The target is a bacterial acyl dehydratase.

Target sequence: MLPGKLYDEIKVGDEQLTPRVTVTEGHVLAYAGVAGDFSPVHMDEVYAQSTVFGGRIAHGLMGLSLTDGLKVQSGFFRDGIALGWTWNFKKPIQIGDTLQVKFKVADMRIPKSRSDMGILFIAIELINQRGEVVQEGEHRLMVPRQSAESREAVQ

Starting binder sequence: MRAYSSAELFLRIIQALRKYQPLLDLPGYSITIDIFYDEDSDNGELVAYFSITVRNDDGDVIEVVQ

All structures and binding effects described here are computed estimates that only experiments could confirm.

## Mutant 1

The starting binder, our first reference, receives p.Gln21Met, p.Leu26Lys and p.Tyr49Arg. Its Gln21 rests against target Leu61 and its Leu26 against target Phe53, while its Tyr49 makes no consistent contact. All told, this mutant is predicted to bind far more weakly. It cannot be placed reliably on the target. A charged lysine may be a poor substitute for leucine at this nonpolar contact.

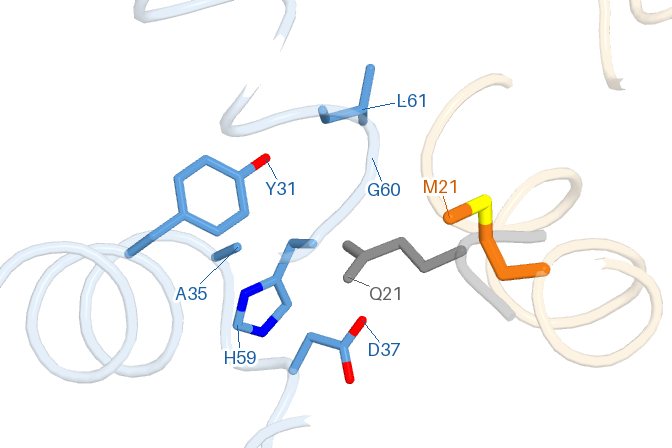
Replacement p.Gln21Met near target Ala35, Asp37 and Leu61, with the old side chain gray, the new one orange and target residues blue. Here and below, any dashes link polar atoms that lie close in one sampled model; some don't hold up in repeat predictions, and the text doesn't count them.

## Mutant 2

Replacements p.Ile31Val and p.Ile33Thr alter two isoleucines that form backbone hydrogen bonds with target Trp87 and Trp85 and lean on target Phe89 and Trp85, respectively. When they enter the reference, predicted binding declines sharply. No dependable complex emerges. Valine and threonine both suit strands, so lost hydrophobic bulk is the likelier cause.

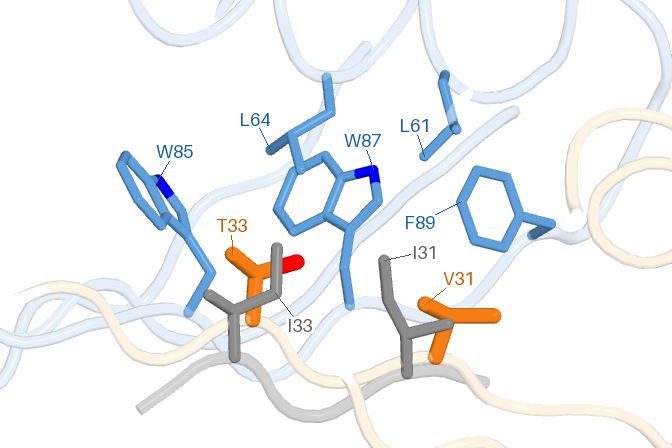
Replacements p.Ile31Val and p.Ile33Thr, overlaid on the reference pose near target Trp85, Trp87 and Phe89.

## Mutant 3

This mutant combines p.Asp25Ile, p.Tyr29Leu and p.Ser30Trp. Binder Asp25 hydrogen-bonds to target His42 and Gly60, Tyr29 pairs with the backbone of target Phe89, and Ser30 touches target Asn88. The set seems to hurt modelled binding badly. The binder's placement becomes uncertain, perhaps partly because isoleucine cannot supply aspartate's hydrogen bonds.

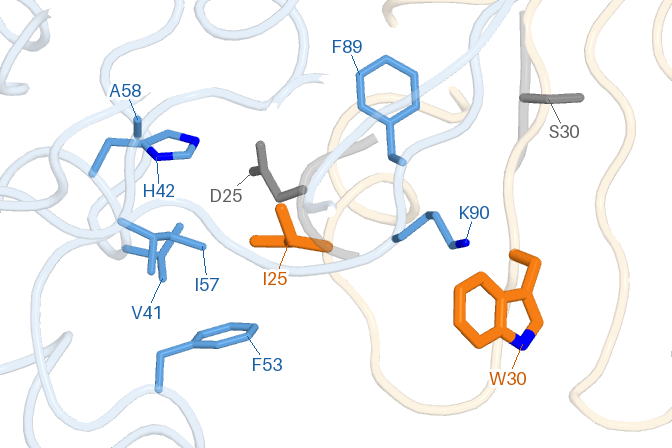
Replacements p.Asp25Ile and p.Ser30Trp near target His42, Ile57 and Phe89.

## Mutant 4

Replacements p.Leu17His, p.Tyr29Phe and p.Ile33Arg change residues that contact target Leu61, Phe89 and Trp85, respectively. If they are introduced, binding is expected to weaken greatly. No convincing bound arrangement is found, plausibly because two hydrophobic contacts now fall to polar side chains.

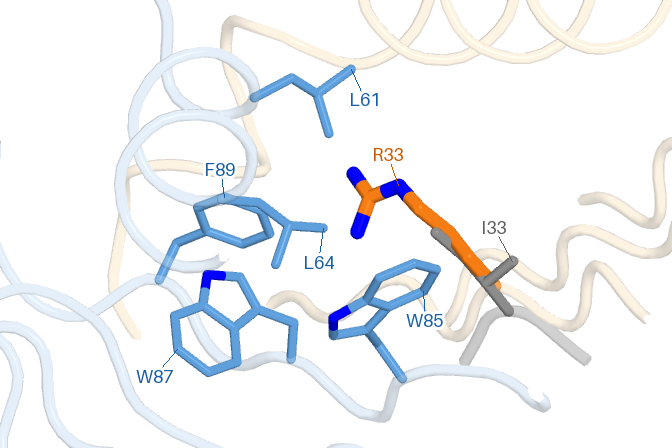
Replacement p.Ile33Arg, overlaid on the reference pose near target Leu64, Trp85 and Trp87.

## Mutant 5

Next come p.Ala3Ile, in a loop, and p.Val54Ile, in the second strand. Neither original residue touches the target consistently. Overall, the mutant is predicted to bind more strongly, and it becomes the reference. Neither isoleucine gains a lasting partner here, so the contacts do not explain the improvement.

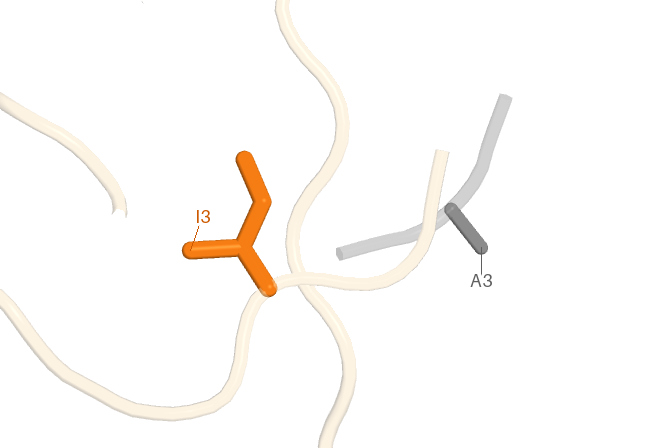
Replacement p.Ala3Ile, with the old binder overlaid on the new pose and no target residue nearby.

## Mutant 6

Replacements p.Ala16Lys and p.Glu39Val affect sites in the first helix and first strand that lack stable target contacts. With both in place, predicted binding holds about steady, and the reference is retained. The new side chains also stay clear of the target, which probably explains the tolerance.

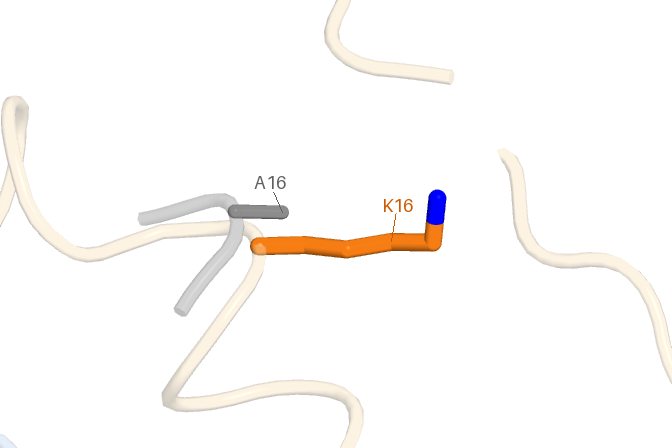
Replacement p.Ala16Lys, with no target residue close enough to draw.

## Mutant 7

This mutant carries p.Leu24Glu, p.Ile35His and p.Tyr37Gln. Binder Leu24 sits against target Leu61 and Phe89, while binder Ile35 and Tyr37 cover target Ile81 through Gly84. The combination appears very damaging to predicted binding. Glu24 adds a hydrogen bond to the backbone of target Leu61, but His35 loses target Gly84 and Gln37 disengages. Polar groups probably suit these largely nonpolar patches poorly.

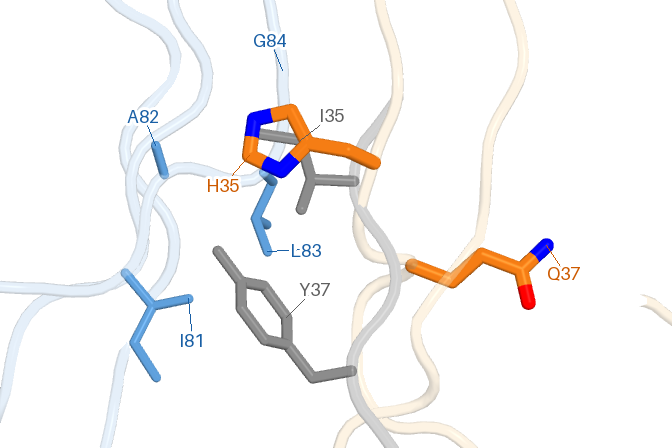
Replacements p.Ile35His and p.Tyr37Gln beside target Ile81 through Gly84.

## Mutant 8

Here the replacements are p.Leu24Arg, p.Leu26Ile and p.Thr32Val. Binder Leu24 packs against target Leu61 and Phe89, whereas the other two residues only graze the target. If all three are introduced, predicted binding will weaken greatly. The complex cannot be modelled with confidence. The cost of burying arginine's charge is one possible reason.

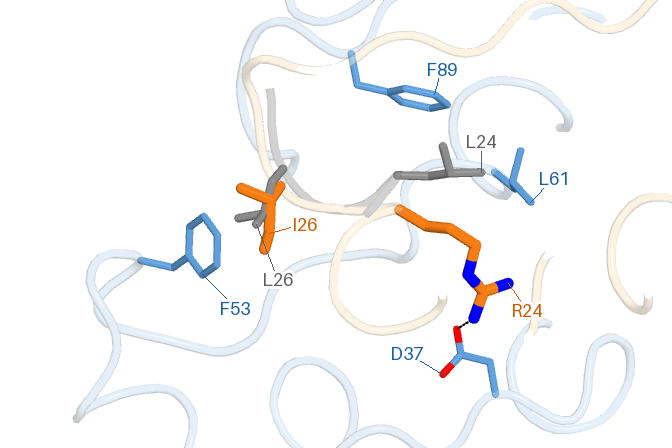
Replacements p.Leu24Arg and p.Leu26Ile near target Phe53, Leu61 and Phe89.

## Mutant 9

Replacements p.Pro22Gln, p.Ala48Pro and p.Asp57Pro lie in the second helix, the second strand and a loop, all without regular target contact. All told, this mutant is predicted to bind far more strongly, and it becomes the reference. Binder Gln22 hydrogen-bonds to target Ser39 and Gln21 meets target Asp37, although Pro27 eases away from target Lys90. The new hydrogen bond may contribute, but indirect effects of the two new prolines cannot be excluded.

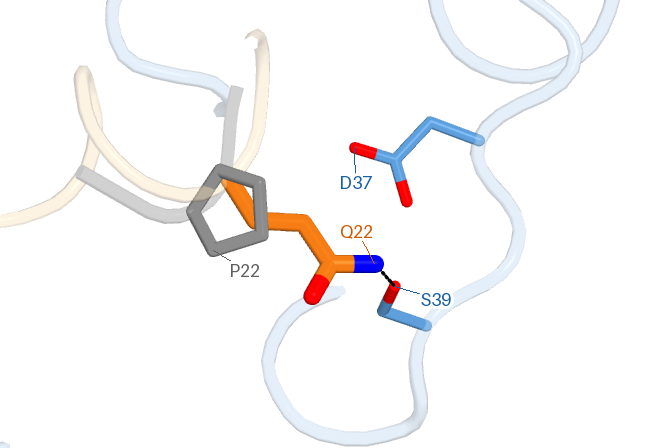
Replacement p.Pro22Gln beside target Asp37 and Ser39.

## Mutant 10

Consider p.Leu17Val, p.Gln21Phe and p.Ile35Ala. The original residues contact target Leu61, Asp37 and the stretch from Ala82 to Trp85, respectively. When these enter the reference, computed binding declines steeply. Phe21 finds additional contacts, but Val17 scarcely reaches target Leu61, Ala35 keeps only its backbone pairing, and binder Gln22 and Tyr37 lose hydrogen bonds. The two shortened side chains probably leave the interface underfilled.

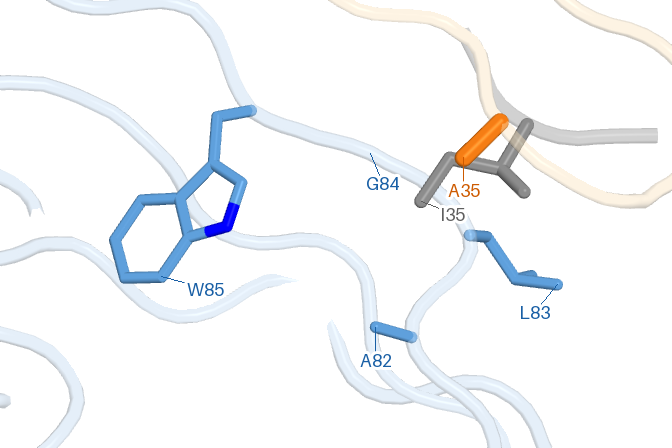
Replacement p.Ile35Ala beside target Ala82 through Trp85.

## Mutant 11

This mutant joins p.Leu11Lys, p.Ile31Ala and p.Asp34Tyr. Binder Leu11 brushes target Val34, Ile31 rests on target Phe89, and Asp34 forms a salt bridge with target Arg140. The trio seems to hurt predicted binding severely. No trustworthy placement results, possibly because a hydrophobic anchor and a charge pair disappear together.

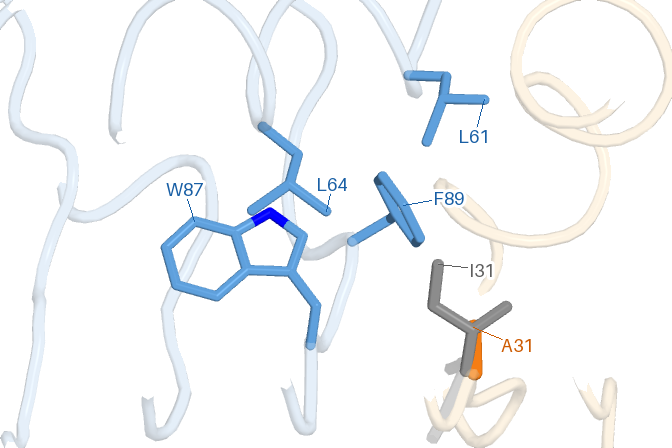
Replacement p.Ile31Ala, overlaid on the reference pose near target Leu61, Leu64, Trp87 and Phe89.

## Mutant 12

The replacements are p.Gln22Arg, p.Leu24Ala and p.Val61Asp. Binder Gln22 bonds to target Ser39 and Leu24 meets target Leu61 and Phe89, while the binder's Val61 has no regular partner. If they are introduced, binding is expected to weaken. Arg22 loses the hydrogen bond. Ala24 keeps its neighbours and adds target Gly60, though a methyl group probably fills the site less well.

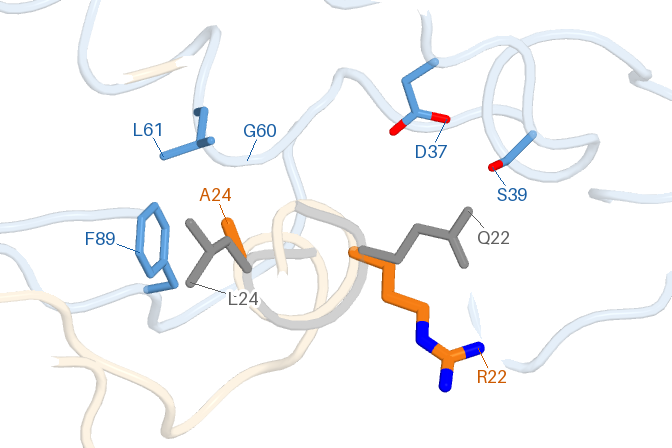
Replacements p.Leu24Ala and p.Gln22Arg near target Ser39, Leu61 and Phe89.

## Mutant 13

Now take p.Gln21Thr, p.Thr32Ser and p.Ile33Ser. Binder Gln21 touches target Asp37, Thr32 skims target Thr86, and Ile33 lies against target Trp85. On balance, the mutant is predicted to bind far more weakly. Each new side chain forms a hydrogen bond, yet binder positions 33 and 10 both stop packing against target Trp85. Added polar contacts apparently cannot repay the lost hydrophobic burial.

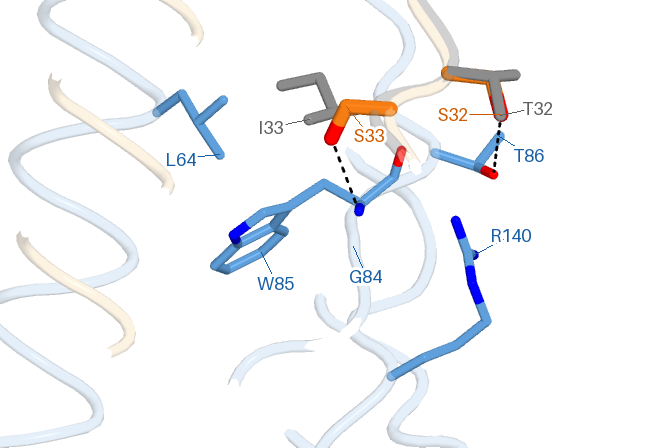
Replacements p.Ile33Ser and p.Thr32Ser near target Trp85, Thr86 and Arg140.

## Mutant 14

This mutant pairs p.Leu11Ser with p.Tyr37Ile. Binder Leu11 lightly touches target Val34, while Tyr37 rests on target Ile81 and hydrogen-bonds to the backbone of target Ala82. When both are introduced, modelled binding falls sharply. Neither new residue holds a contact, and the binder shifts, its Asp38 forming a salt bridge with target Arg109. Tyrosine's ring and hydroxyl may help secure this end of the strand.

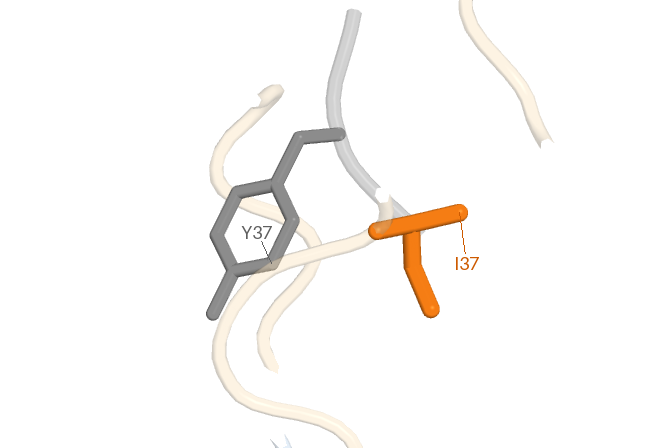
Replacement p.Tyr37Ile, with the old binder overlaid on the new pose and no target residue nearby.

## Mutant 15

The replacements are p.Phe10Trp, p.Pro27Ile and p.Gly28Trp. Binder Phe10 nestles among target Leu64, Ser65, Asp68 and Trp85, Pro27 grazes target Lys90, and Gly28 pairs with the backbone of target Phe89. Predicted binding seems to suffer greatly. Yet Trp10 gains a hydrogen bond to target Asp68, Ile27 contacts target Lys90 through Pro92, and the backbone pairing survives. The contacts do not explain the loss, though the added bulk might strain the binder.

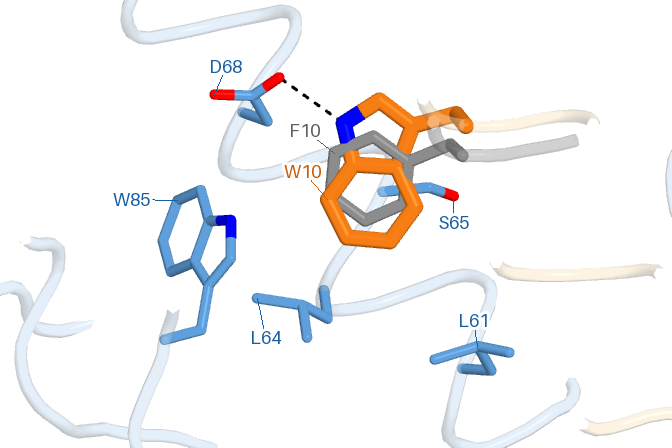
Replacement p.Phe10Trp among target Leu64, Ser65, Asp68 and Trp85.

## Mutant 16

Next are p.Ile3Phe and p.Leu24Met. In the current reference, Ile3 touches target Ile81, and Leu24 meets target Leu61 and Phe89. If both are introduced, predicted binding will stay about the same, so the reference stands. The new residues keep those partners and add target Gly80 and Gly60, respectively, suggesting that both sites accept other large hydrophobic groups.

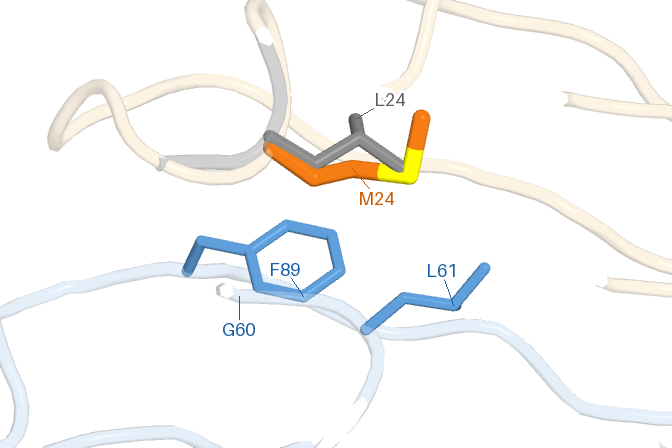
Replacement p.Leu24Met beside target Gly60, Leu61 and Phe89.

## Mutant 17

This mutant combines p.Phe10Met, p.Gly44Lys and p.Ile62Val. Of the original residues, only Phe10 is engaged, contacting target Leu64, Ser65, Asp68 and Trp85. All told, the mutant is predicted to bind more strongly, and it becomes the reference. Met10 keeps all but target Trp85, and binder Ile31 gains packing against target Trp87. Flexible methionine may let the interface settle, although its effect is not isolated.

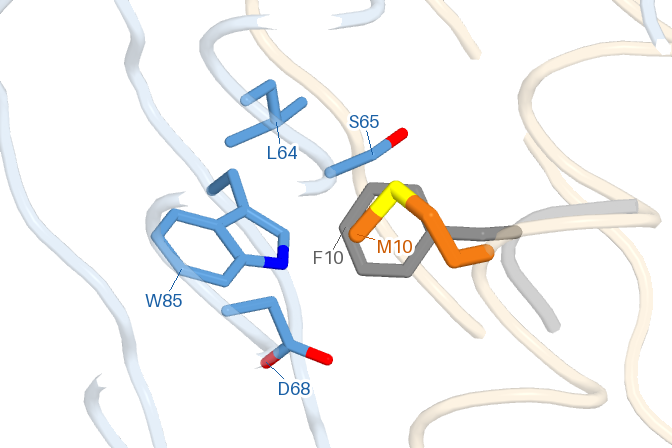
Replacement p.Phe10Met among target Leu64, Ser65, Asp68 and Trp85.

## Mutant 18

The replacements are p.Ser6Lys, p.Met10Arg and p.Ile35Tyr. Binder Ser6 hydrogen-bonds to target Asp68, Met10 packs beside that aspartate, and Ile35 covers target Ala82 through Gly84. When these enter the reference, predicted binding declines sharply. Tyr35 preserves its position's contacts, but binder Lys6 and Arg10 disengage, and binder Ile3 and Ile14 lose packing. Long charged side chains may not fit between the first helix and the target, despite the nearby acid.

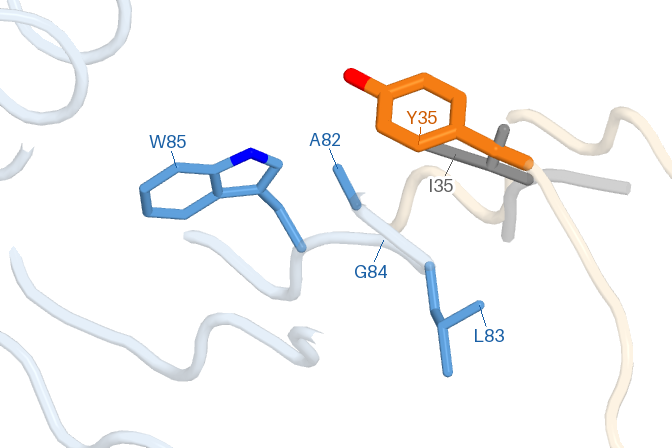
Replacement p.Ile35Tyr beside target Ala82 through Trp85.

## The resulting design

Mutant 17 is the best design, with far stronger predicted binding than the start and a confidently modelled interface. It carries p.Ala3Ile, p.Phe10Met, p.Pro22Gln, p.Gly44Lys, p.Ala48Pro, p.Val54Ile, p.Asp57Pro and p.Ile62Val.

Final binder sequence: MRIYSSAELMLRIIQALRKYQQLLDLPGYSITIDIFYDEDSDNKELVPYFSITIRNPDGDVVEVVQ

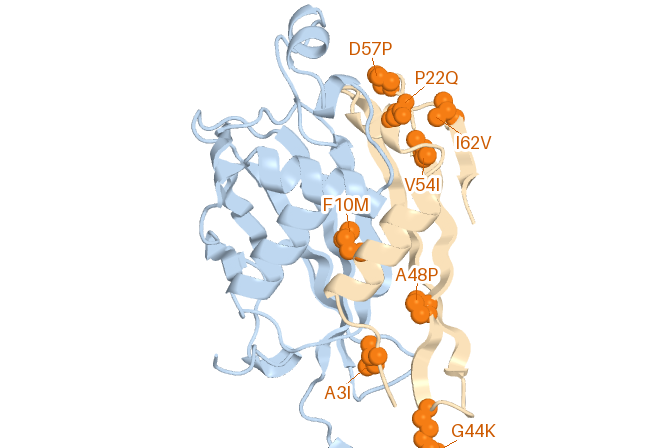
The final complex, with the target pale blue, the binder pale orange and side chains that differ from the start as orange spheres.

The predictions favor a binder strand, positions 28 to 37, whose backbone pairs with target Leu83, Trp85, Trp87 and Phe89. Along it they favor isoleucine at 31, 33 and 35, aspartate at 34 opposite target Arg140, and tyrosine at 37.

In the binder's helices, they favor methionine at 10, aliphatic residues at 14 and 17, and leucine or methionine at 24, covering the surface around target Ala35, Leu61, Leu64 and Phe89. Binder Ser6, Gln22 and Asp25 add hydrogen bonds to target Asp68, Ser39 and His42, respectively.

Because every mutant combines replacements, these preferences remain inferences. Taken together, the predictions argue against shrinking the hydrophobic anchors, placing charges at binder positions 10, 24 or 33, and trading nonpolar packing for extra hydrogen bonds.